Designing a nanobody against a STAS domain-containing protein from Planctomycetaceae

The target, a STAS domain-containing protein: MVENLEIFEVEVSAPNLVVVPQGSTLQFLYSNVQTESNKVLRLFDAPEIKNVIIDLSKVDYLDSIIIGSIIRLLQRARQTGGQAVFCNACENMQNILKCIKVGSLWPLFETREEAIAAINAN

The starting nanobody binder, numbered sequentially along its chain: QLQLVESGGGLVQAGGSMRLSCAASGFTNVYRFGWHRQAPGKQRELVAKILADSTYYDDSVKGRFTISRDNTKNTVYLQMNSLKVEDTAVYYCAAYTLGRYGTEQYWGQGTQVTVSS

Co-folded model of the target and the binder:
């Protein structure tokens, strides 16, 4: 269990880590972004955690600071040989990911179920 | 060499049944199979898809068509019952794999299904 997270909700089901950005951008949340991001990144210190799934079901917008933290998580999983993917992006989030060219670097699935199936097939 | 080969198409009377098969050779990591169809002058449309045990059906075929897969043979099936003239189309098998940067989609050559009244 990872406690005291506000920006990210985390579900651990080894080998998968599901990260759900919450999307509320309050000024005090920005002061916690580095701290929360580092807490989530440390979950990859456990050898049984390999993959990350970023579930965008709670957001229709993300600022560049939160997107940067998400990219750090995706990069960590890939660097350790795991799979890193997005899922559940609404149309606005799909457009944002396309505009910043994130969608060409990490796969995007319509649903979490499809993302998990794809990861498990590998 | 990755290859999808459909079989089982042909001519059937309305109200009849037909089973399509799609053999996937060379694949080791297919996470999704789909059956699509394309009627003359229309766009190709998704008919059914299967993940692990989860299935989806287009509303026009719910209750009549069943998709299934045999992972030991890397084969996907479409059982089509209560066929209608409107089901006449070329049916295509699709397979989806997860690469480093995205999903990859593969298509078969298609098999003709003709439903006569």

All structures and binding outcomes here are computed predictions, not measurements.

What happens when the binder's CDR3 loop takes two changes, tyrosine 101 to arginine and threonine 103 to serine?

Prediction: The design is predicted to bind worse, and the starting sequence remains the running best. Thr103 rests against the target's Phe109, while Tyr101 grazes the target's Ser104 and Pro107. Neither replacement keeps a lasting contact. Serine lacks threonine's methyl group, which may matter beside an aromatic ring, but either change could be responsible.

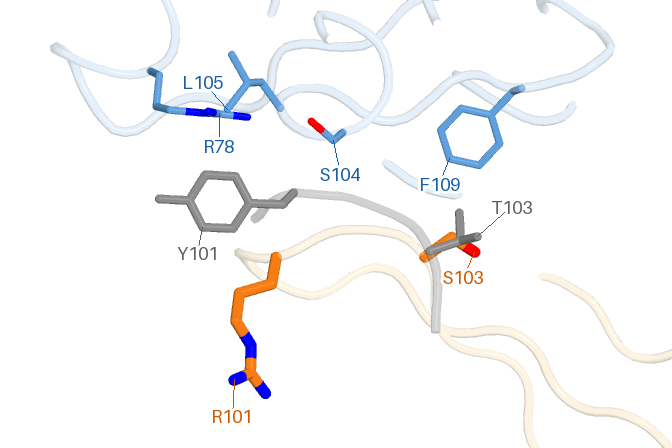
Threonine 103 to serine and tyrosine 101 to arginine, with old side chains in gray, new ones in orange, and target Arg78, Ser104, Leu105 and Phe109 in blue. Each close-up shows one of several predicted models, with close polar atoms joined by dashes; the text goes by what most predictions agree on, which may be fewer bonds.

What if tyrosine 101 to arginine is paired instead with tyrosine 31 to phenylalanine, in CDR1?

Prediction: The calculation strongly disfavors this pair. The binder's Tyr31 lies across the target's Phe109, Glu114, Ala117 and Ala118. Phenylalanine keeps the ring but gives up the hydroxyl, and arginine adds a charge to CDR3. The variant cannot be placed reliably on the target, so there are no new contacts to show which matters more.

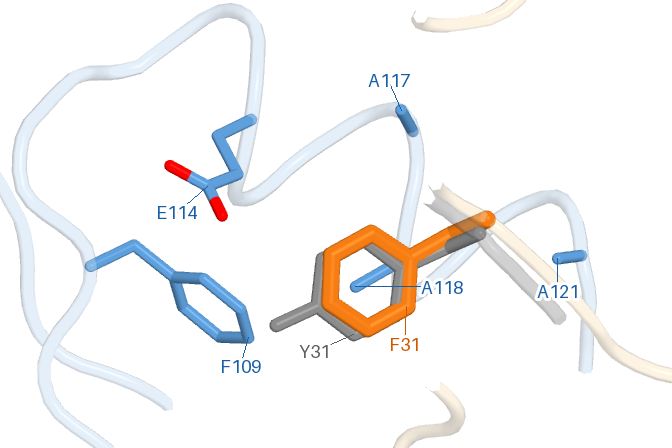
Tyrosine 31 to phenylalanine, with target Phe109, Glu114, Ala117, Ala118 and Ala121.

How does the binder fare with tyrosine 31 to isoleucine and, in CDR3, glycine 102 to tryptophan?

Prediction: It is predicted to bind far worse, with no dependable bound arrangement. Branched isoleucine may not cover the target surface that the flat Tyr31 ring does. Tryptophan, meanwhile, adds great bulk where Gly102 only brushes the target's Pro107.

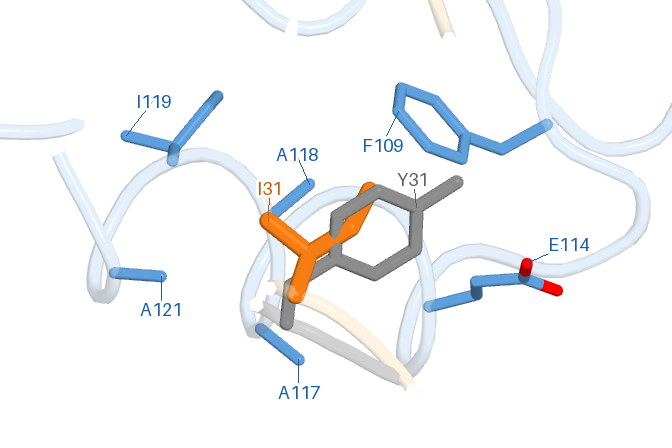
Tyrosine 31 to isoleucine, overlaid on the earlier design's pose, with target residues including Phe109, Glu114, Ala117 and Ala118.

What comes of arginine 32 to lysine in CDR1, together with leucine 51 to valine in CDR2?

Prediction: The predicted effect is positive, and both changes enter the running best. Lys32 keeps arginine's salt bridge to the target's Glu114 and also lies against that residue. Val51 contacts Glu114, where leucine reached the target's Glu113 as well. Elsewhere on the binder, Tyr31 gives up its contact with Glu114 and Lys49 gains a salt bridge to it. The smaller side chains may make room for both lysines to meet this negative charge.

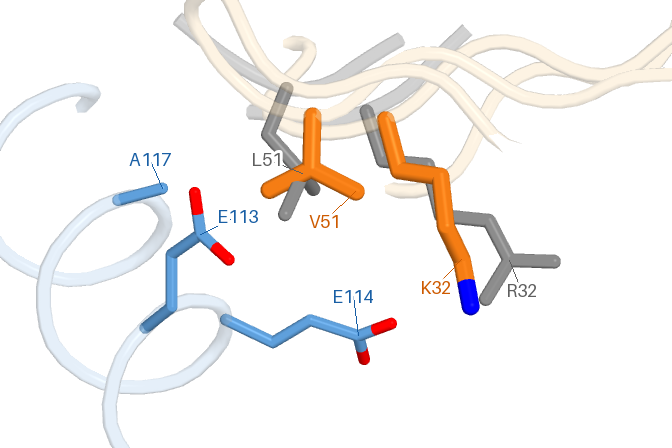
Leucine 51 to valine and arginine 32 to lysine, beside target Glu113, Glu114 and Ala117.

On this background, what is the effect of valine 30 to leucine in CDR1 and leucine 98 to valine in CDR3?

Prediction: The pair is predicted to be deleterious and is dropped. Binder position 30 skims the target's Ala121 either way, and Val98 meets the target's Pro107, Phe109 and Ala118 just as leucine does. The binder's Tyr101, however, loses its contact with the target's Arg78. Shorter valine may fill the hydrophobic patch less fully and shift the loop.

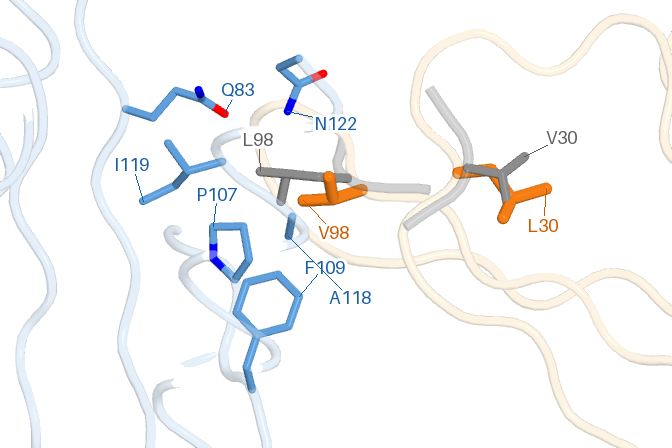
Leucine 98 to valine and valine 30 to leucine, with target residues including Pro107, Phe109, Ala118 and Ile119.

What follows from asparagine 29 to lysine in CDR1, combined with glycine 102 to proline?

Prediction: The predicted effect is strongly negative. In the running best, Asn29 hydrogen bonds to the target's Asn122 and Gly102 sits lightly by the target's Pro107. The variant finds no convincing placement. Lysine may be too long to preserve the hydrogen bond, or proline may restrict a backbone that glycine leaves flexible.

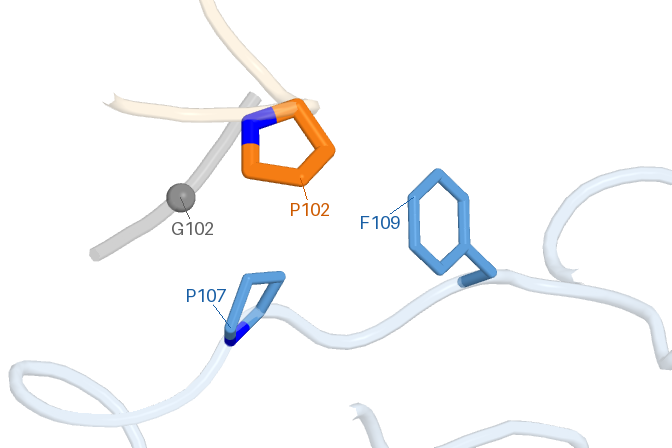
Glycine 102 to proline, overlaid on the earlier design's pose, near target Pro107 and Phe109.

How do asparagine 29 to phenylalanine and valine 51 to leucine work together?

Prediction: This design is predicted to bind far worse, and its position on the target is uncertain. Phenylalanine's side chain cannot replace Asn29's hydrogen bond to the target's Asn122. Leucine at 51 already fits beside the target's Glu114 in the starting design, so suspicion falls more on position 29, although that earlier leucine has a different neighbor at 32.

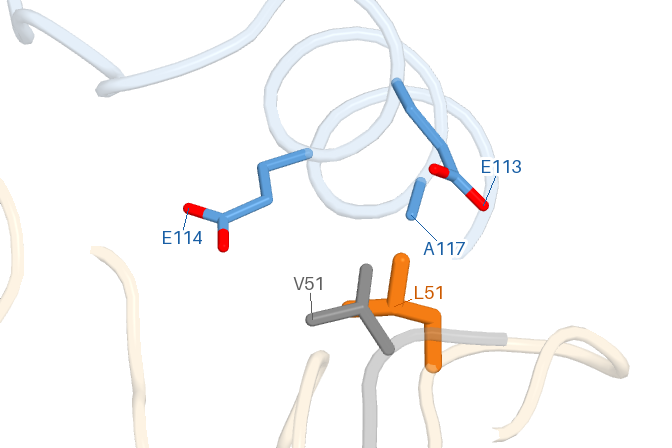
Valine 51 to leucine, with target Glu113, Glu114 and Ala117.

What about valine 51 to histidine with tyrosine 101 to glutamine?

Prediction: These changes are heavily disfavored by the calculation, which yields no trustworthy complex. In the running best, Val51 sits against the target's Glu114, and Tyr101 against the target's Arg78 and Leu105. Histidine could crowd the first site, while glutamine offers the second no aromatic face.

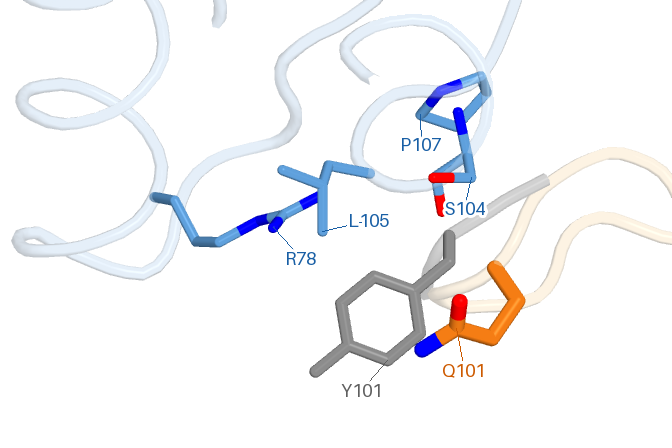
Tyrosine 101 to glutamine, overlaid on the earlier design's pose, with target Arg78, Ser104, Leu105 and Pro107.

What do two added positive charges do, through tyrosine 31 to lysine and valine 51 to lysine?

Prediction: They are predicted to be highly deleterious, leaving the binding mode unresolved. Tyr31 covers the target's Phe109, Ala117 and Ala118, a nonpolar surface where burying a charge should be costly. Val51 does face the target's acidic Glu114, but the binder's Lys32 and Lys49 already pair with it, so another lysine may only add repulsion.

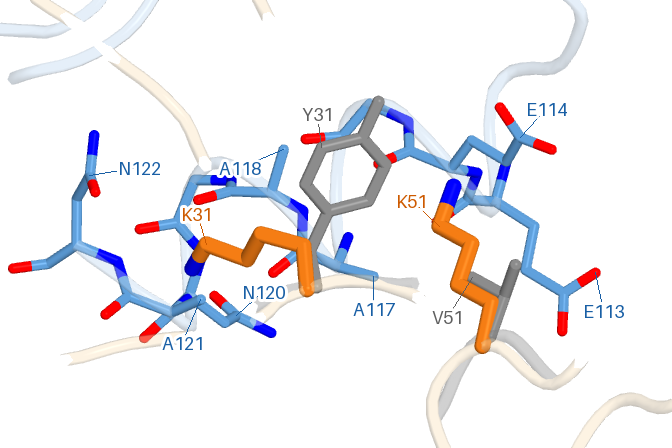
Tyrosine 31 to lysine and valine 51 to lysine, overlaid on the earlier design's pose, with target residues including Glu113, Glu114, Ala117 and Ala118.

Where do valine 30 to isoleucine and glycine 102 to arginine lead?

Prediction: The design is predicted to bind better and becomes the running best, with both changes carried forward. The contacts do not explain the gain. Before and after, binder position 30 only grazes the target's Ala121, and position 102 the target's Pro107. Such marginal positions may simply have room for these larger side chains.

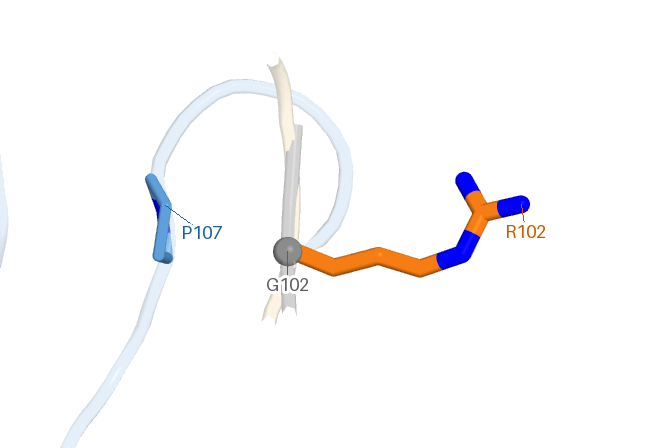
Glycine 102 to arginine, next to target Pro107.

What is the result of tyrosine 31 to methionine alongside leucine 98 to methionine?

Prediction: The predicted effect is large and negative, and no reliable complex emerges. Both original residues lie against the target's Phe109 and Ala118, with Tyr31 also reaching its Ala117 and Leu98 its Pro107, Ile119 and Asn122. Methionine is nonpolar too, which suggests that hydrophobicity alone is not enough and that shape matters at one or both positions.

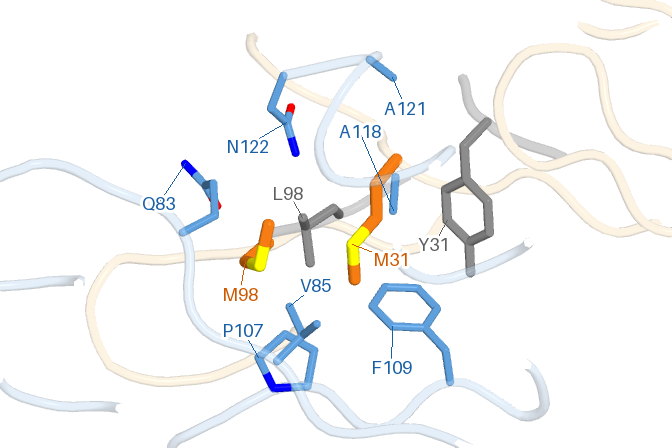
Leucine 98 to methionine and tyrosine 31 to methionine, with target residues including Pro107, Phe109, Ala118 and Asn122.

Within CDR3, what do threonine 97 to valine and arginine 100 to proline do?

Prediction: They are predicted to be neutral, so the running best stays as it is. Binder position 97 has no persistent contact with the target in either form. Position 100 hydrogen bonds to the target's Arg78 through its backbone, and proline keeps that bond, which probably explains why so different a side chain is tolerated.

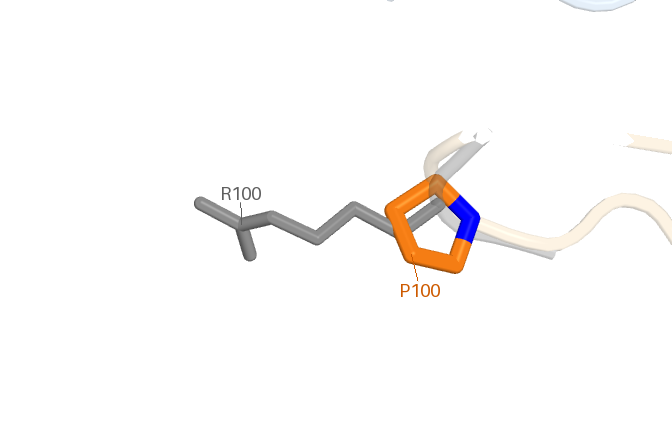
Arginine 100 to proline, with no target residue near enough to be drawn.

How does valine 51 to histidine behave when combined with leucine 98 to methionine?

Prediction: The combination is predicted to bind far worse and cannot be positioned with confidence. It alters both Val51's contact with the target's Glu114 and Leu98's contact around the target's Phe109. Each change has already appeared in a strongly disfavored pair, so this design cannot separate their effects.

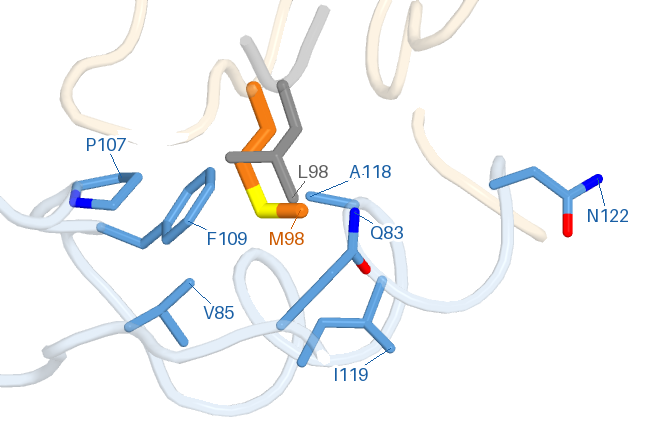
Leucine 98 to methionine, with target residues including Gln83, Pro107, Phe109, Ala118 and Ile119.

What if the binder takes two aromatic rings, through lysine 32 to tyrosine and valine 51 to tyrosine?

Prediction: The calculation disfavors this by a wide margin and settles on no clear placement. Both original residues contact the target's Glu114, and uncharged tyrosine cannot reproduce Lys32's salt bridge. Two rings may also be too bulky for the space around that glutamate.

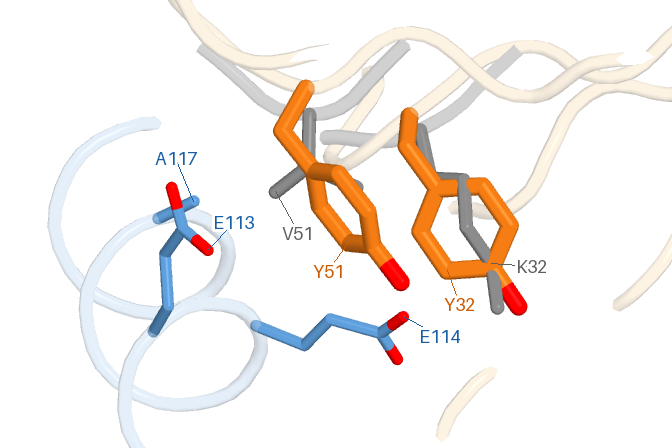
Valine 51 to tyrosine and lysine 32 to tyrosine, overlaid on the earlier design's pose, with target Glu113, Glu114 and Ala117.

What happens with valine 51 to threonine and arginine 102 to glycine?

Prediction: This design is predicted to bind far worse. Thr51 loses valine's contact with the target's Glu114 and only skims its Ala117. The binder also loses the salt bridge from Lys49 to Glu114 and the hydrogen bond from Ser54 to the target's Glu113, while its Tyr31 shifts from Ala117 to Glu114. Position 102 still brushes the target's Pro107. Since the losses cluster around CDR2, swapping a methyl for a hydroxyl at 51 is the likelier cause, though the return to glycine may contribute.

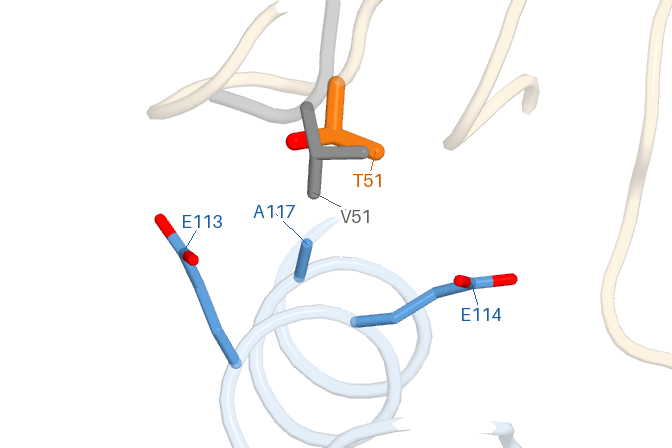
Valine 51 to threonine, with target Glu113, Glu114 and Ala117.

What does leucine 98 to methionine do in the company of arginine 100 to leucine?

Prediction: The pair is predicted to be beneficial, and both changes join the running best. Met98 keeps leucine's contacts with the target's Pro107, Phe109, Ala118 and Ile119, and trades the target's Asn122 for its Gln83. Leu100 retains the backbone hydrogen bond to the target's Arg78 and now rests against that residue too, plausibly because two positive charges no longer repel. Methionine at 98 is thus acceptable here, hinting that its earlier partners, Met31 and His51, are the greater liabilities.

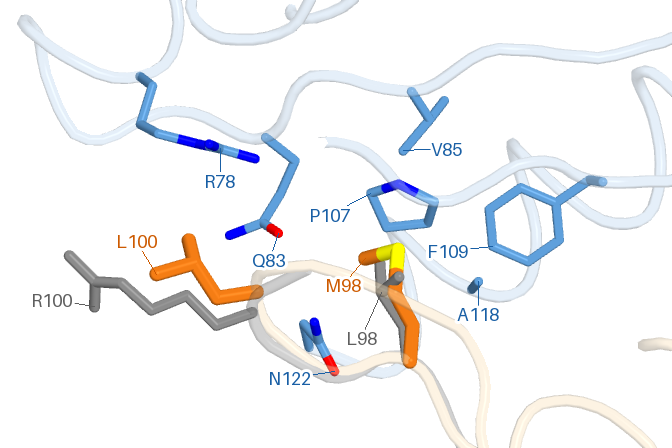
Leucine 98 to methionine and arginine 100 to leucine, with target residues including Arg78, Gln83, Pro107, Phe109 and Ala118.

How does the binder respond to threonine 28 to arginine in CDR1 and tyrosine 101 to tryptophan?

Prediction: It is predicted to bind worse, and neither change is kept. Binder position 28 makes only glancing contact with the target's Ala121 in both forms, and tryptophan lies against the target's Leu105 as tyrosine does. These unchanged contacts leave the decline unexplained.

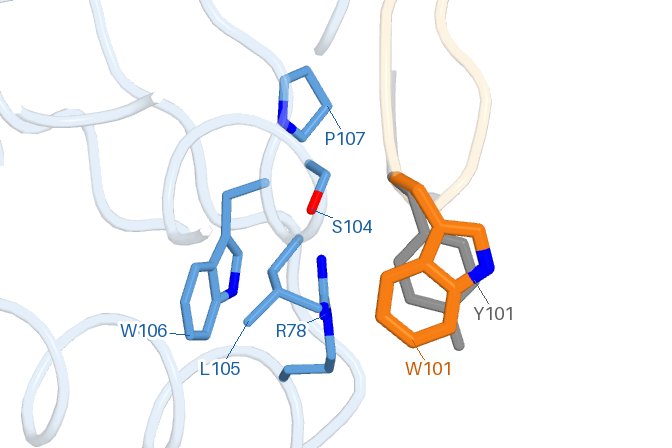
Tyrosine 101 to tryptophan, with target Arg78, Ser104, Leu105, Trp106 and Pro107.

The best design overall carries valine 30 to isoleucine, arginine 32 to lysine, leucine 51 to valine, leucine 98 to methionine, arginine 100 to leucine and glycine 102 to arginine. It is predicted to bind far better than the start, with a confidently modelled interface.

Its sequence: QLQLVESGGGLVQAGGSMRLSCAASGFTNIYKFGWHRQAPGKQRELVAKIVADSTYYDDSVKGRFTISRDNTKNTVYLQMNSLKVEDTAVYYCAAYTMGLYRTEQYWGQGTQVTVSS

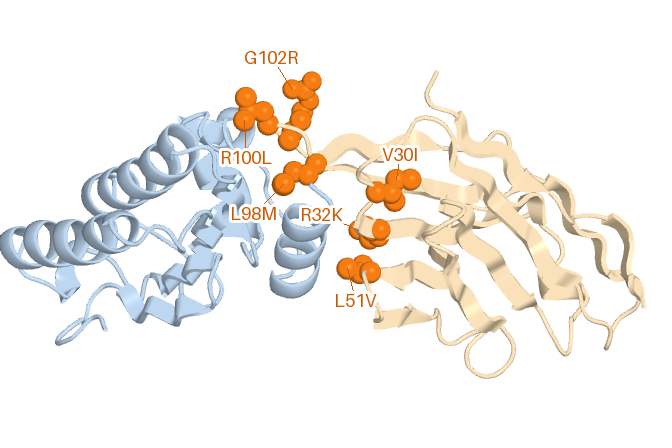
The whole final complex, with the target in pale blue, the binder in pale orange, and side chains that differ from the start as orange spheres.

Against this target, the predictions favor a binder that covers the nonpolar surface around the target's Phe109 and Ala118, using tyrosine at 31, methionine or leucine at 98, and threonine at 103. At the target's acidic Glu113 and Glu114, they favor lysines at binder positions 32 and 49 for salt bridges, serine at 54 for a hydrogen bond, and small, nonpolar valine at 51. Around these patches, the favored binder has Asn29 hydrogen bonding to the target's Asn122, Leu100 against its Arg78, and Tyr101 against its Leu105. The binder's Ile30 and Arg102 are favored together despite making little contact.

The predictions disfavor designs that replace the binder's Asn29, Tyr31 or Tyr101, remove the charge at 32, shorten 98 or 103, or put a polar or aromatic side chain at 51. Because every change comes paired with another, these preferences are inferences, best supported at positions 31 and 51, where several different replacements point the same way.